Client: A lone methionine sits among the helix and strand residues of this site on a cyanobacterial HicB family antitoxin. What does a nanobody need to bind there?

The target: MTLIANYVKRYSYLVEYSTEDEAYLARCVELGIVAHGETQEEALAAIKTATKVHLQMLKEDSEPLPEPLSLQRFSGKLNLRMSPEKHREIVLRAKALGVSINYYINSRL

The starting nanobody: QVQLQESGGGLVQAGGSLRLSCAASGSTVSDNNTTWYRQAPGKQREWVATMFSSGAKAYASSVEGRFTLSRDNAKNTVYLQMNSLKPEDTAVYYCNLDTKGGQYWGQGTQVTVSS

Predicted complex (target, then binder):
Amino acid sequence: MTLIANYVKRYSYLVEYSTEDEAYLARCVELGIVAHGETQEEALAAIKTATKVHLQMLKEDSEPLPEPLSLQRFSGKLNLRMSPEKHREIVLRAKALGVSINYYINSRL
Amino acid sequence: QVQLQESGGGLVQAGGSLRLSCAASGSTVSDNNTTWYRQAPGKQREWVATMFSSGAKAYASSVEGRFTLSRDNAKNTVYLQMNSLKPEDTAVYYCNLDTKGGQYWGQGTQVTVSS
Repeated sequence: MTLIANYVKRYSYLVEYSTEDEAYLARCVELGIVAHGETQEEALAAIKTATKVHLQMLKEDSEPLPEPLSLQRFSGKLNLRMSPEKHREIVLRAKALGVSINYYINSRL
Repeated sequence: QVQLQESGGGLVQAGGSLRLSCAASGSTVSDNNTTWYRQAPGKQREWVATMFSSGAKAYASSVEGRFTLSRDNAKNTVYLQMNSLKPEDTAVYYCNLDTKGGQYWGQGTQVTVSS
């Protein structure tokens, strides 16, 4: 199984009906691409085909292939940047509830 | 020999619309995949949308909902309808035909969106 085939198999796909487009939409999360179909099955097949073609184009352009989220490791640590006003709000709300800032933020996701 | 000619570019105000055409000769759009790319000065080439031979369509998230592909097999042409244009859509737009015999490119058509 090629690297492209392995990635296509492991990328995250979201399928939903769009009343605006009167069609099913499938999205490849990692690539930020969308495909349409008359059924859920057609939309999913279309996005997988489009994903394969897109990865082939990236490879031909010598660009890195985005790694599937499912194959990445996440530490659970991240740096947040926000407005000073939002920062003050979070501190105040966490203190008012008697919880840590981390706990407060996590409870609101 | 396979040749592609883009047309329909131009200068338009933000919020406006343009329709690009990619007319092919020497090969058919219905049997092949047709892809639109764009490139702004100083930036990497960006994939925009692909019309597959099957009629399936795929779009980059940055243009989804604003750009629409269509195909006229009798005229051997793929169209890109671009609505709600933004200054960041400013670029030279290229079409690519991916055939069994290789890939073919047009010369490009300039799209300029003023704010």

Consultant: Every structure and binding outcome here is computed, not measured. Numbering runs sequentially along each chain, without an antibody scheme. The starting design has no reliably predicted placement on the target.

Client: How do you rate changing the binder's alanine 58 to tryptophan, in CDR2?

Consultant: Harmful, by prediction. Neither version docks convincingly, so contacts cannot say why.

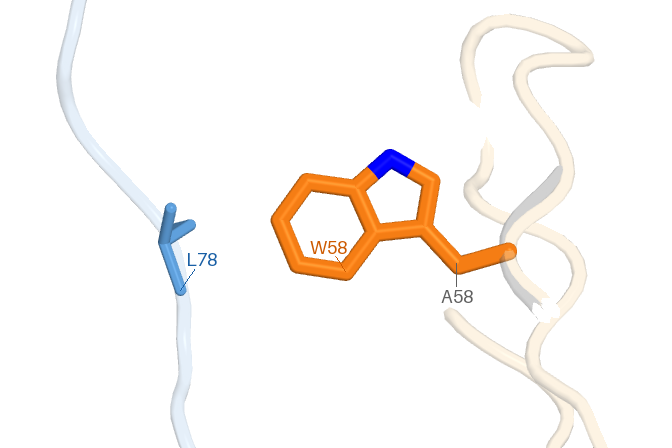
Alanine 58 to tryptophan, with the old binder overlaid on the new pose: old side chain gray, new orange, and target Leu78 blue. Dashes in these pictures mark polar contacts in a single prediction; some don't hold up in repeat predictions, and the text doesn't count them.

Client: Do lysine 57 to leucine in CDR2 and glutamine 103 to tyrosine in CDR3 make it stickier?

Consultant: No, it is predicted to be less sticky, again with no dependable interface to explain it. The start remains the running best.

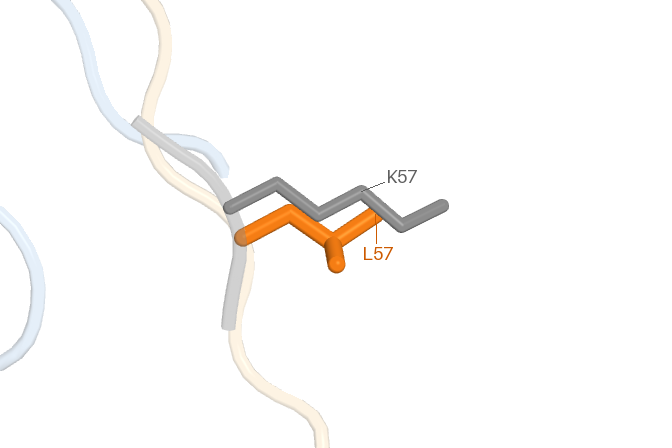
Lysine 57 to leucine, with no target residue near enough to draw.

Client: Would phenylalanine 52 to leucine with alanine 56 to proline, both in CDR2, leave binding unaffected?

Consultant: No, predicted binding rises, and a credible pose appears. Leu52 rests against the target's helical Ala46 and Thr49, and Pro56 against Ala46. Compact nonpolar side chains plausibly suit that surface, though neither edit can take sole credit. This mutant becomes the running best.

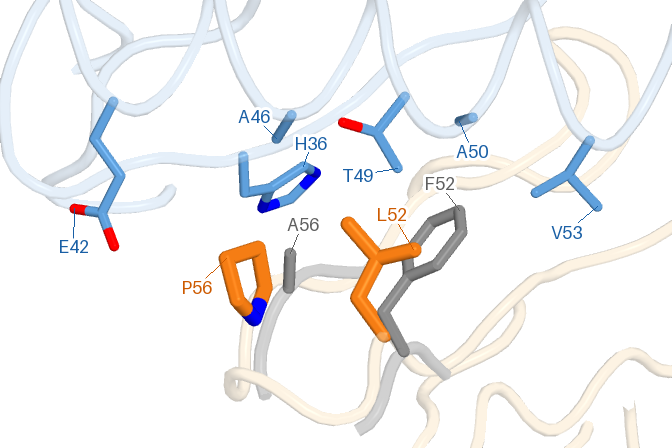
Phenylalanine 52 to leucine and alanine 56 to proline, near target Glu42, Ala46 and Thr49.

Client: How would you rate lysine 57 to serine with alanine 58 to threonine?

Consultant: Very harmful, the prediction says. In the running best, Lys57 forms a backbone hydrogen bond with target His36, and Ala58 lies against target Ala35, as if pairing along the strand. The mutant has no trustworthy pose, and either edit could be responsible.

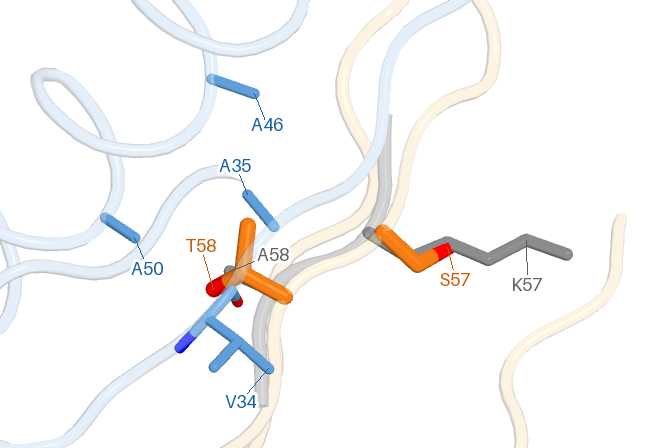
Lysine 57 to serine and alanine 58 to threonine, near target Val34 and Ala35.

Client: Does asparagine 33 to aspartate, in CDR1, make the binder stickier?

Consultant: No, less sticky in the model. Asn33 only grazes target Val53, yet with aspartate the placement becomes uncertain. A charge beside that nonpolar residue may be costly.

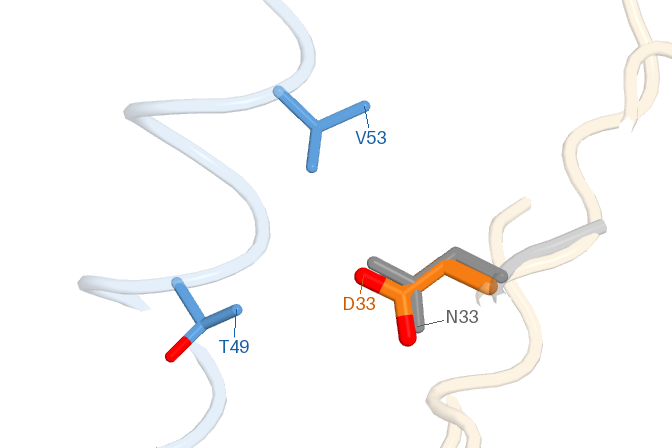
Asparagine 33 to aspartate, near target Thr49 and Val53.

Client: Is binding unaffected by alanine 58 to tyrosine?

Consultant: No, predicted binding drops sharply. Alanine's methyl fits against target Ala35, whereas tyrosine leaves no clear pose. The ring probably lacks room.

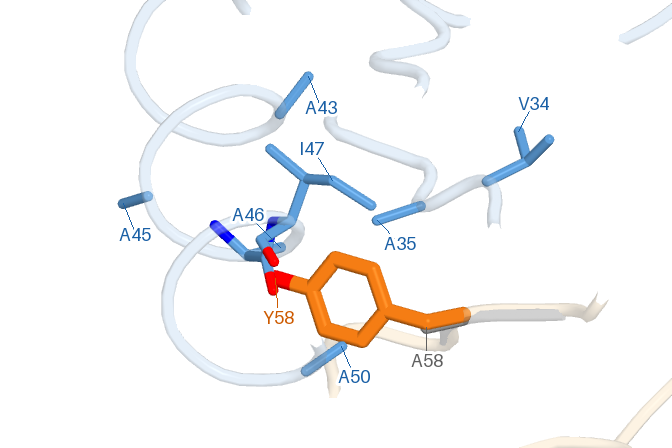
Alanine 58 to tyrosine, overlaid on the earlier pose near target Ala35, Ala46 and Ile47.

Client: How do you rate threonine 35 to asparagine, in CDR1, with leucine 52 to arginine?

Consultant: Very harmful, by prediction, with no settled pose. Binder Thr35 only brushes target Val53, while Leu52 covers target Ala46 and Thr49. A long, charged arginine may spoil that packing, but the edits are not separated.

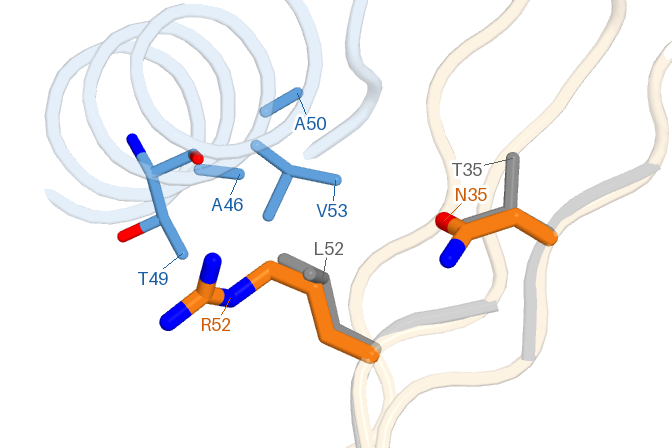
Threonine 35 to asparagine and leucine 52 to arginine, overlaid near target Ala46, Thr49 and Val53.

Client: Does tyrosine 59 to glutamate, in CDR2, make it stickier?

Consultant: Yes, it is predicted to be stickier. The backbone hydrogen bond with target Val34 stays, while packing shifts from target His36 to Val34. Elsewhere, binder Glu64 no longer sits close to target Asp21, which may ease repulsion. Glu59 joins the running best.

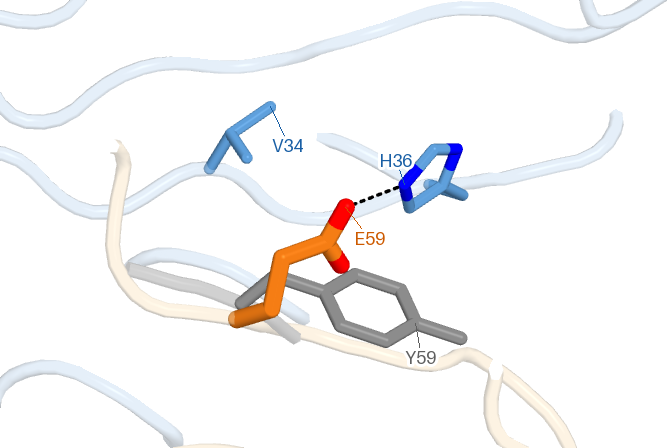
Tyrosine 59 to glutamate, near target Val34 and His36.

Client: Would alanine 58 to tyrosine with glutamate 59 to valine leave binding as it is?

Consultant: No, computed binding falls steeply. The contacts with target Ala35 and Val34 give way to an uncertain placement. Tyr58 is already damaging alone, so valine's share is unknown.

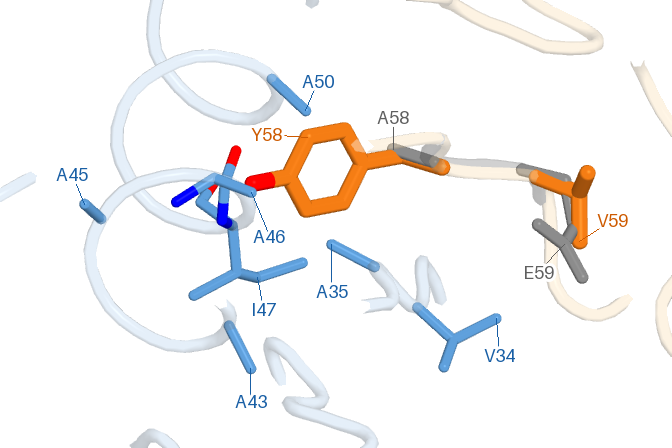
Alanine 58 to tyrosine and glutamate 59 to valine, overlaid near target Val34 and Ala35.

Client: What is your rating of proline 56 to tyrosine?

Consultant: Strongly harmful in the model. Pro56 nestles against target Glu42 and Ala46, and the mutant has no convincing pose. Proline's compact ring or its restraint on the backbone may matter.

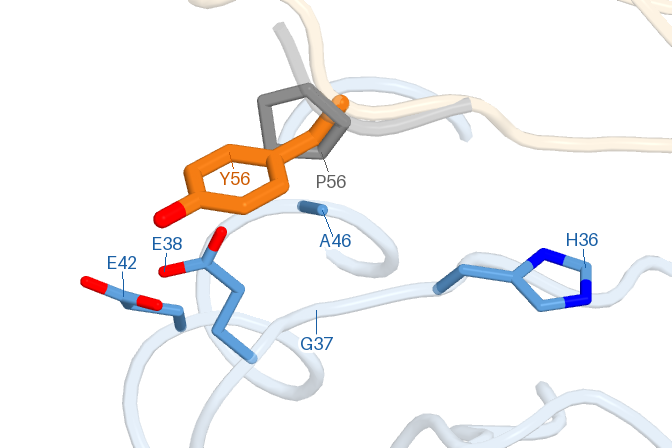
Proline 56 to tyrosine, near target His36, Glu42 and Ala46.

Client: Is the binder stickier with alanine 58 to leucine?

Consultant: No, it is expected to be far less sticky. The fit against target Ala35 is replaced by no definite arrangement. Leucine is nonpolar too, which points to size as the problem.

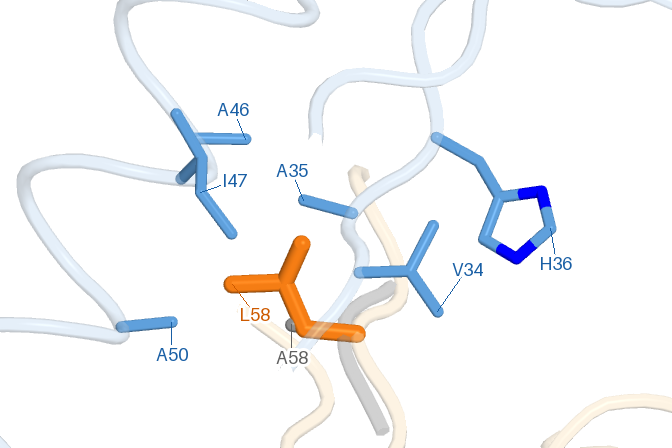
Alanine 58 to leucine, overlaid near target Ala35, Ala46 and Ile47.

Client: Is it true that threonine 50 to isoleucine with lysine 57 to leucine, both in CDR2, leaves binding unaffected?

Consultant: No, predicted binding drops greatly. Thr50 skims target Val53 and Lys57 bonds to target His36, but the mutant cannot be placed reliably. Leucine could make the same backbone bond, so these contacts do not explain the loss.

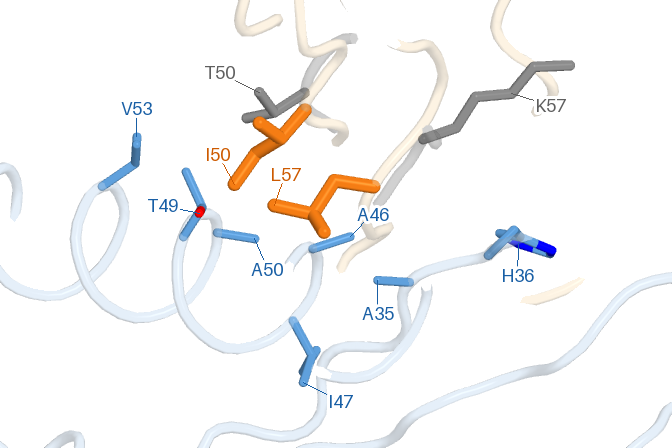
Threonine 50 to isoleucine and lysine 57 to leucine, overlaid near target His36, Ala50 and Val53.

Client: How do you rate alanine 58 to lysine?

Consultant: Very harmful, as computed, with no firm pose. Lysine brings length and charge beside target Ala35, where there seems to be space for little beyond a methyl.

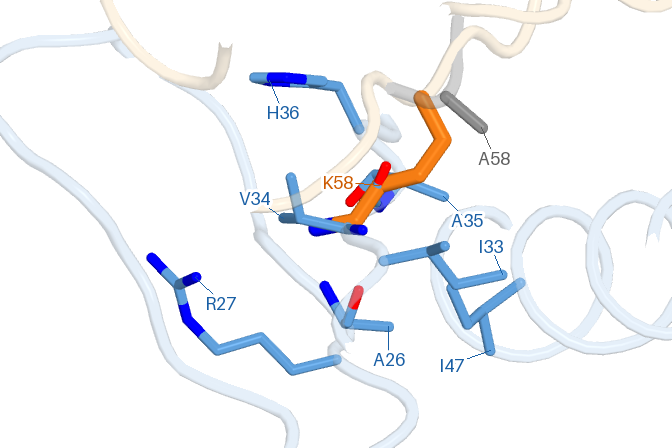
Alanine 58 to lysine, overlaid near target Ile33, Val34 and Ala35.

Client: Does proline 56 to histidine make it stickier?

Consultant: No, much less sticky by prediction. His56 still meets target Ala46 but loses proline's contact with target Glu42. As with tyrosine, a larger aromatic ring seems a poor substitute.

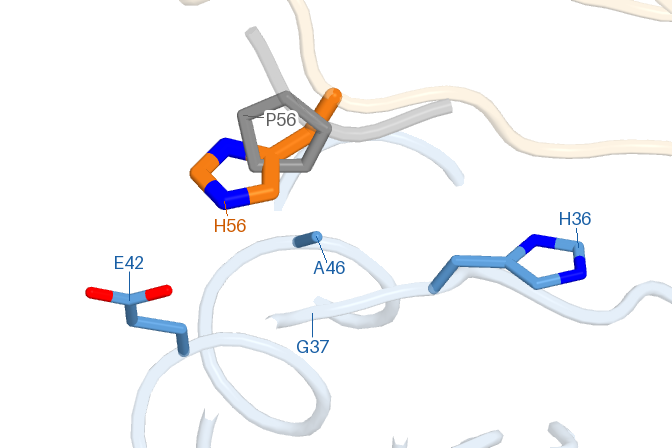
Proline 56 to histidine, near target Glu42 and Ala46.

Client: Would glutamate 59 to aspartate leave binding unchanged?

Consultant: No, modelled binding falls a long way, and the pose becomes doubtful. Charge alone is therefore not enough. Being one carbon shorter and less suited to strands, aspartate may weaken both the packing and the backbone pairing with target Val34.

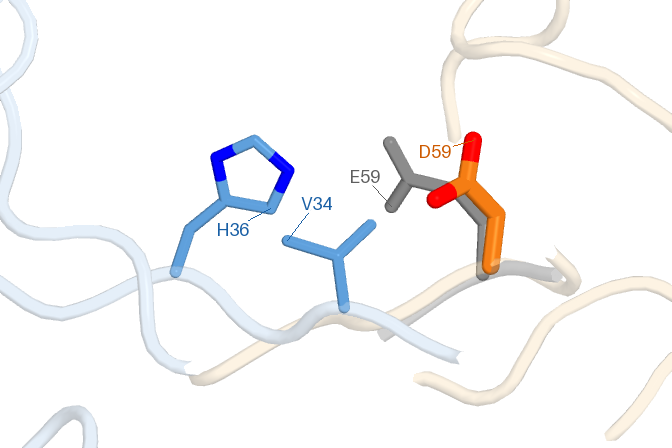
Glutamate 59 to aspartate, overlaid near target Val34 and His36.

Client: How do you rate threonine 50 to methionine?

Consultant: Highly beneficial, by prediction. Where threonine hardly reaches target Val53, Met50 presses against both Ala50 and Val53 on the helix. Its long, flexible, nonpolar chain probably fills a gap. The binder's framework gains too: Trp47 meets target Ala50, while Arg45 forms a salt bridge with target Glu60 and touches Asp61. Met50 joins the running best.

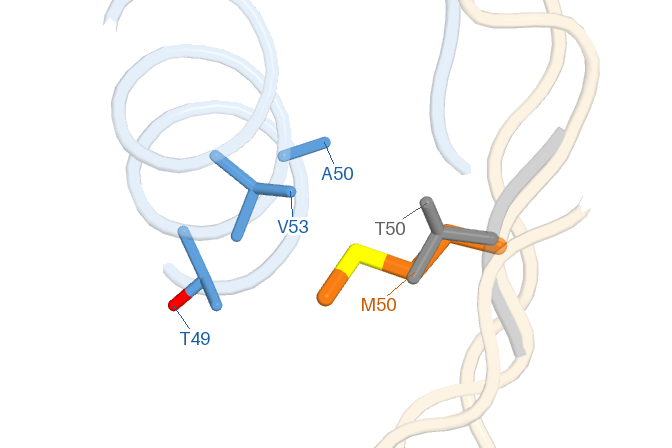
Threonine 50 to methionine, near target Thr49, Ala50 and Val53.

Client: Do methionine 50 to lysine and lysine 57 to tyrosine make it stickier?

Consultant: No, it is predicted to be far less sticky. No reliable pose remains to show the packing against target Ala50 and Val53 or the backbone bond with His36. Burying lysine's charge on that nonpolar patch is a plausible cause, though Tyr57 may contribute.

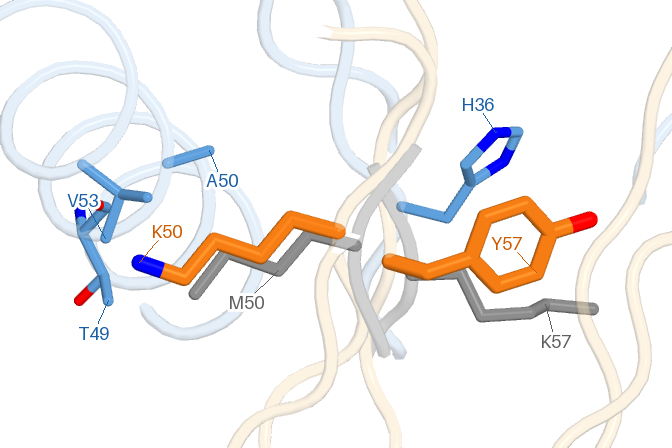
Methionine 50 to lysine and lysine 57 to tyrosine, overlaid near target His36, Ala50 and Val53.

Client: Which design comes out best overall?

Consultant: The one carrying Met50, Leu52, Pro56 and Glu59. Its predicted binding is far better than the start's, with a confidently modelled interface.

Its sequence: QVQLQESGGGLVQAGGSLRLSCAASGSTVSDNNTTWYRQAPGKQREWVAMMLSSGPKAEASSVEGRFTLSRDNAKNTVYLQMNSLKPEDTAVYYCNLDTKGGQYWGQGTQVTVSS

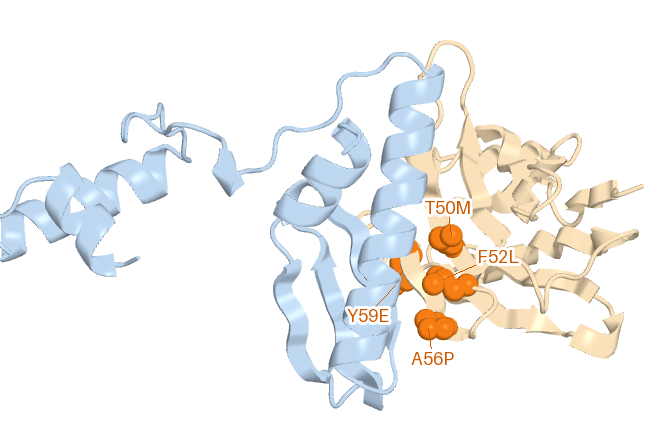
The final complex, with the target pale blue, the binder pale orange and the side chains changed from the start as orange spheres.

Client: What does this target want from a binder?

Consultant: Along the target's strand, the predictions favor backbone pairing: binder Lys57 with His36, Glu59 with Val34, and Ser61 with Gly32. They prefer a tiny alanine at binder position 58 and glutamate at 59, which in the final model also hydrogen-bonds to target His36.

Against the helix, they favor nonpolar binder residues: a long methionine at 50, leucine at 52 and a compact proline at 56. In the unedited framework, Tyr37, Arg45 and Trp47 gather around the site's lone methionine, target Met57. Binder Arg45 also forms salt bridges with target Glu60 and Asp61, as binder Glu64 does with target Arg27.

In the binder, the predictions disfavor bulk at 58, aromatic rings at 56, and aspartate at 33 or 59. Positive charge at 50 or 52 and replacing Lys57 also look risky, though that evidence comes only from paired edits.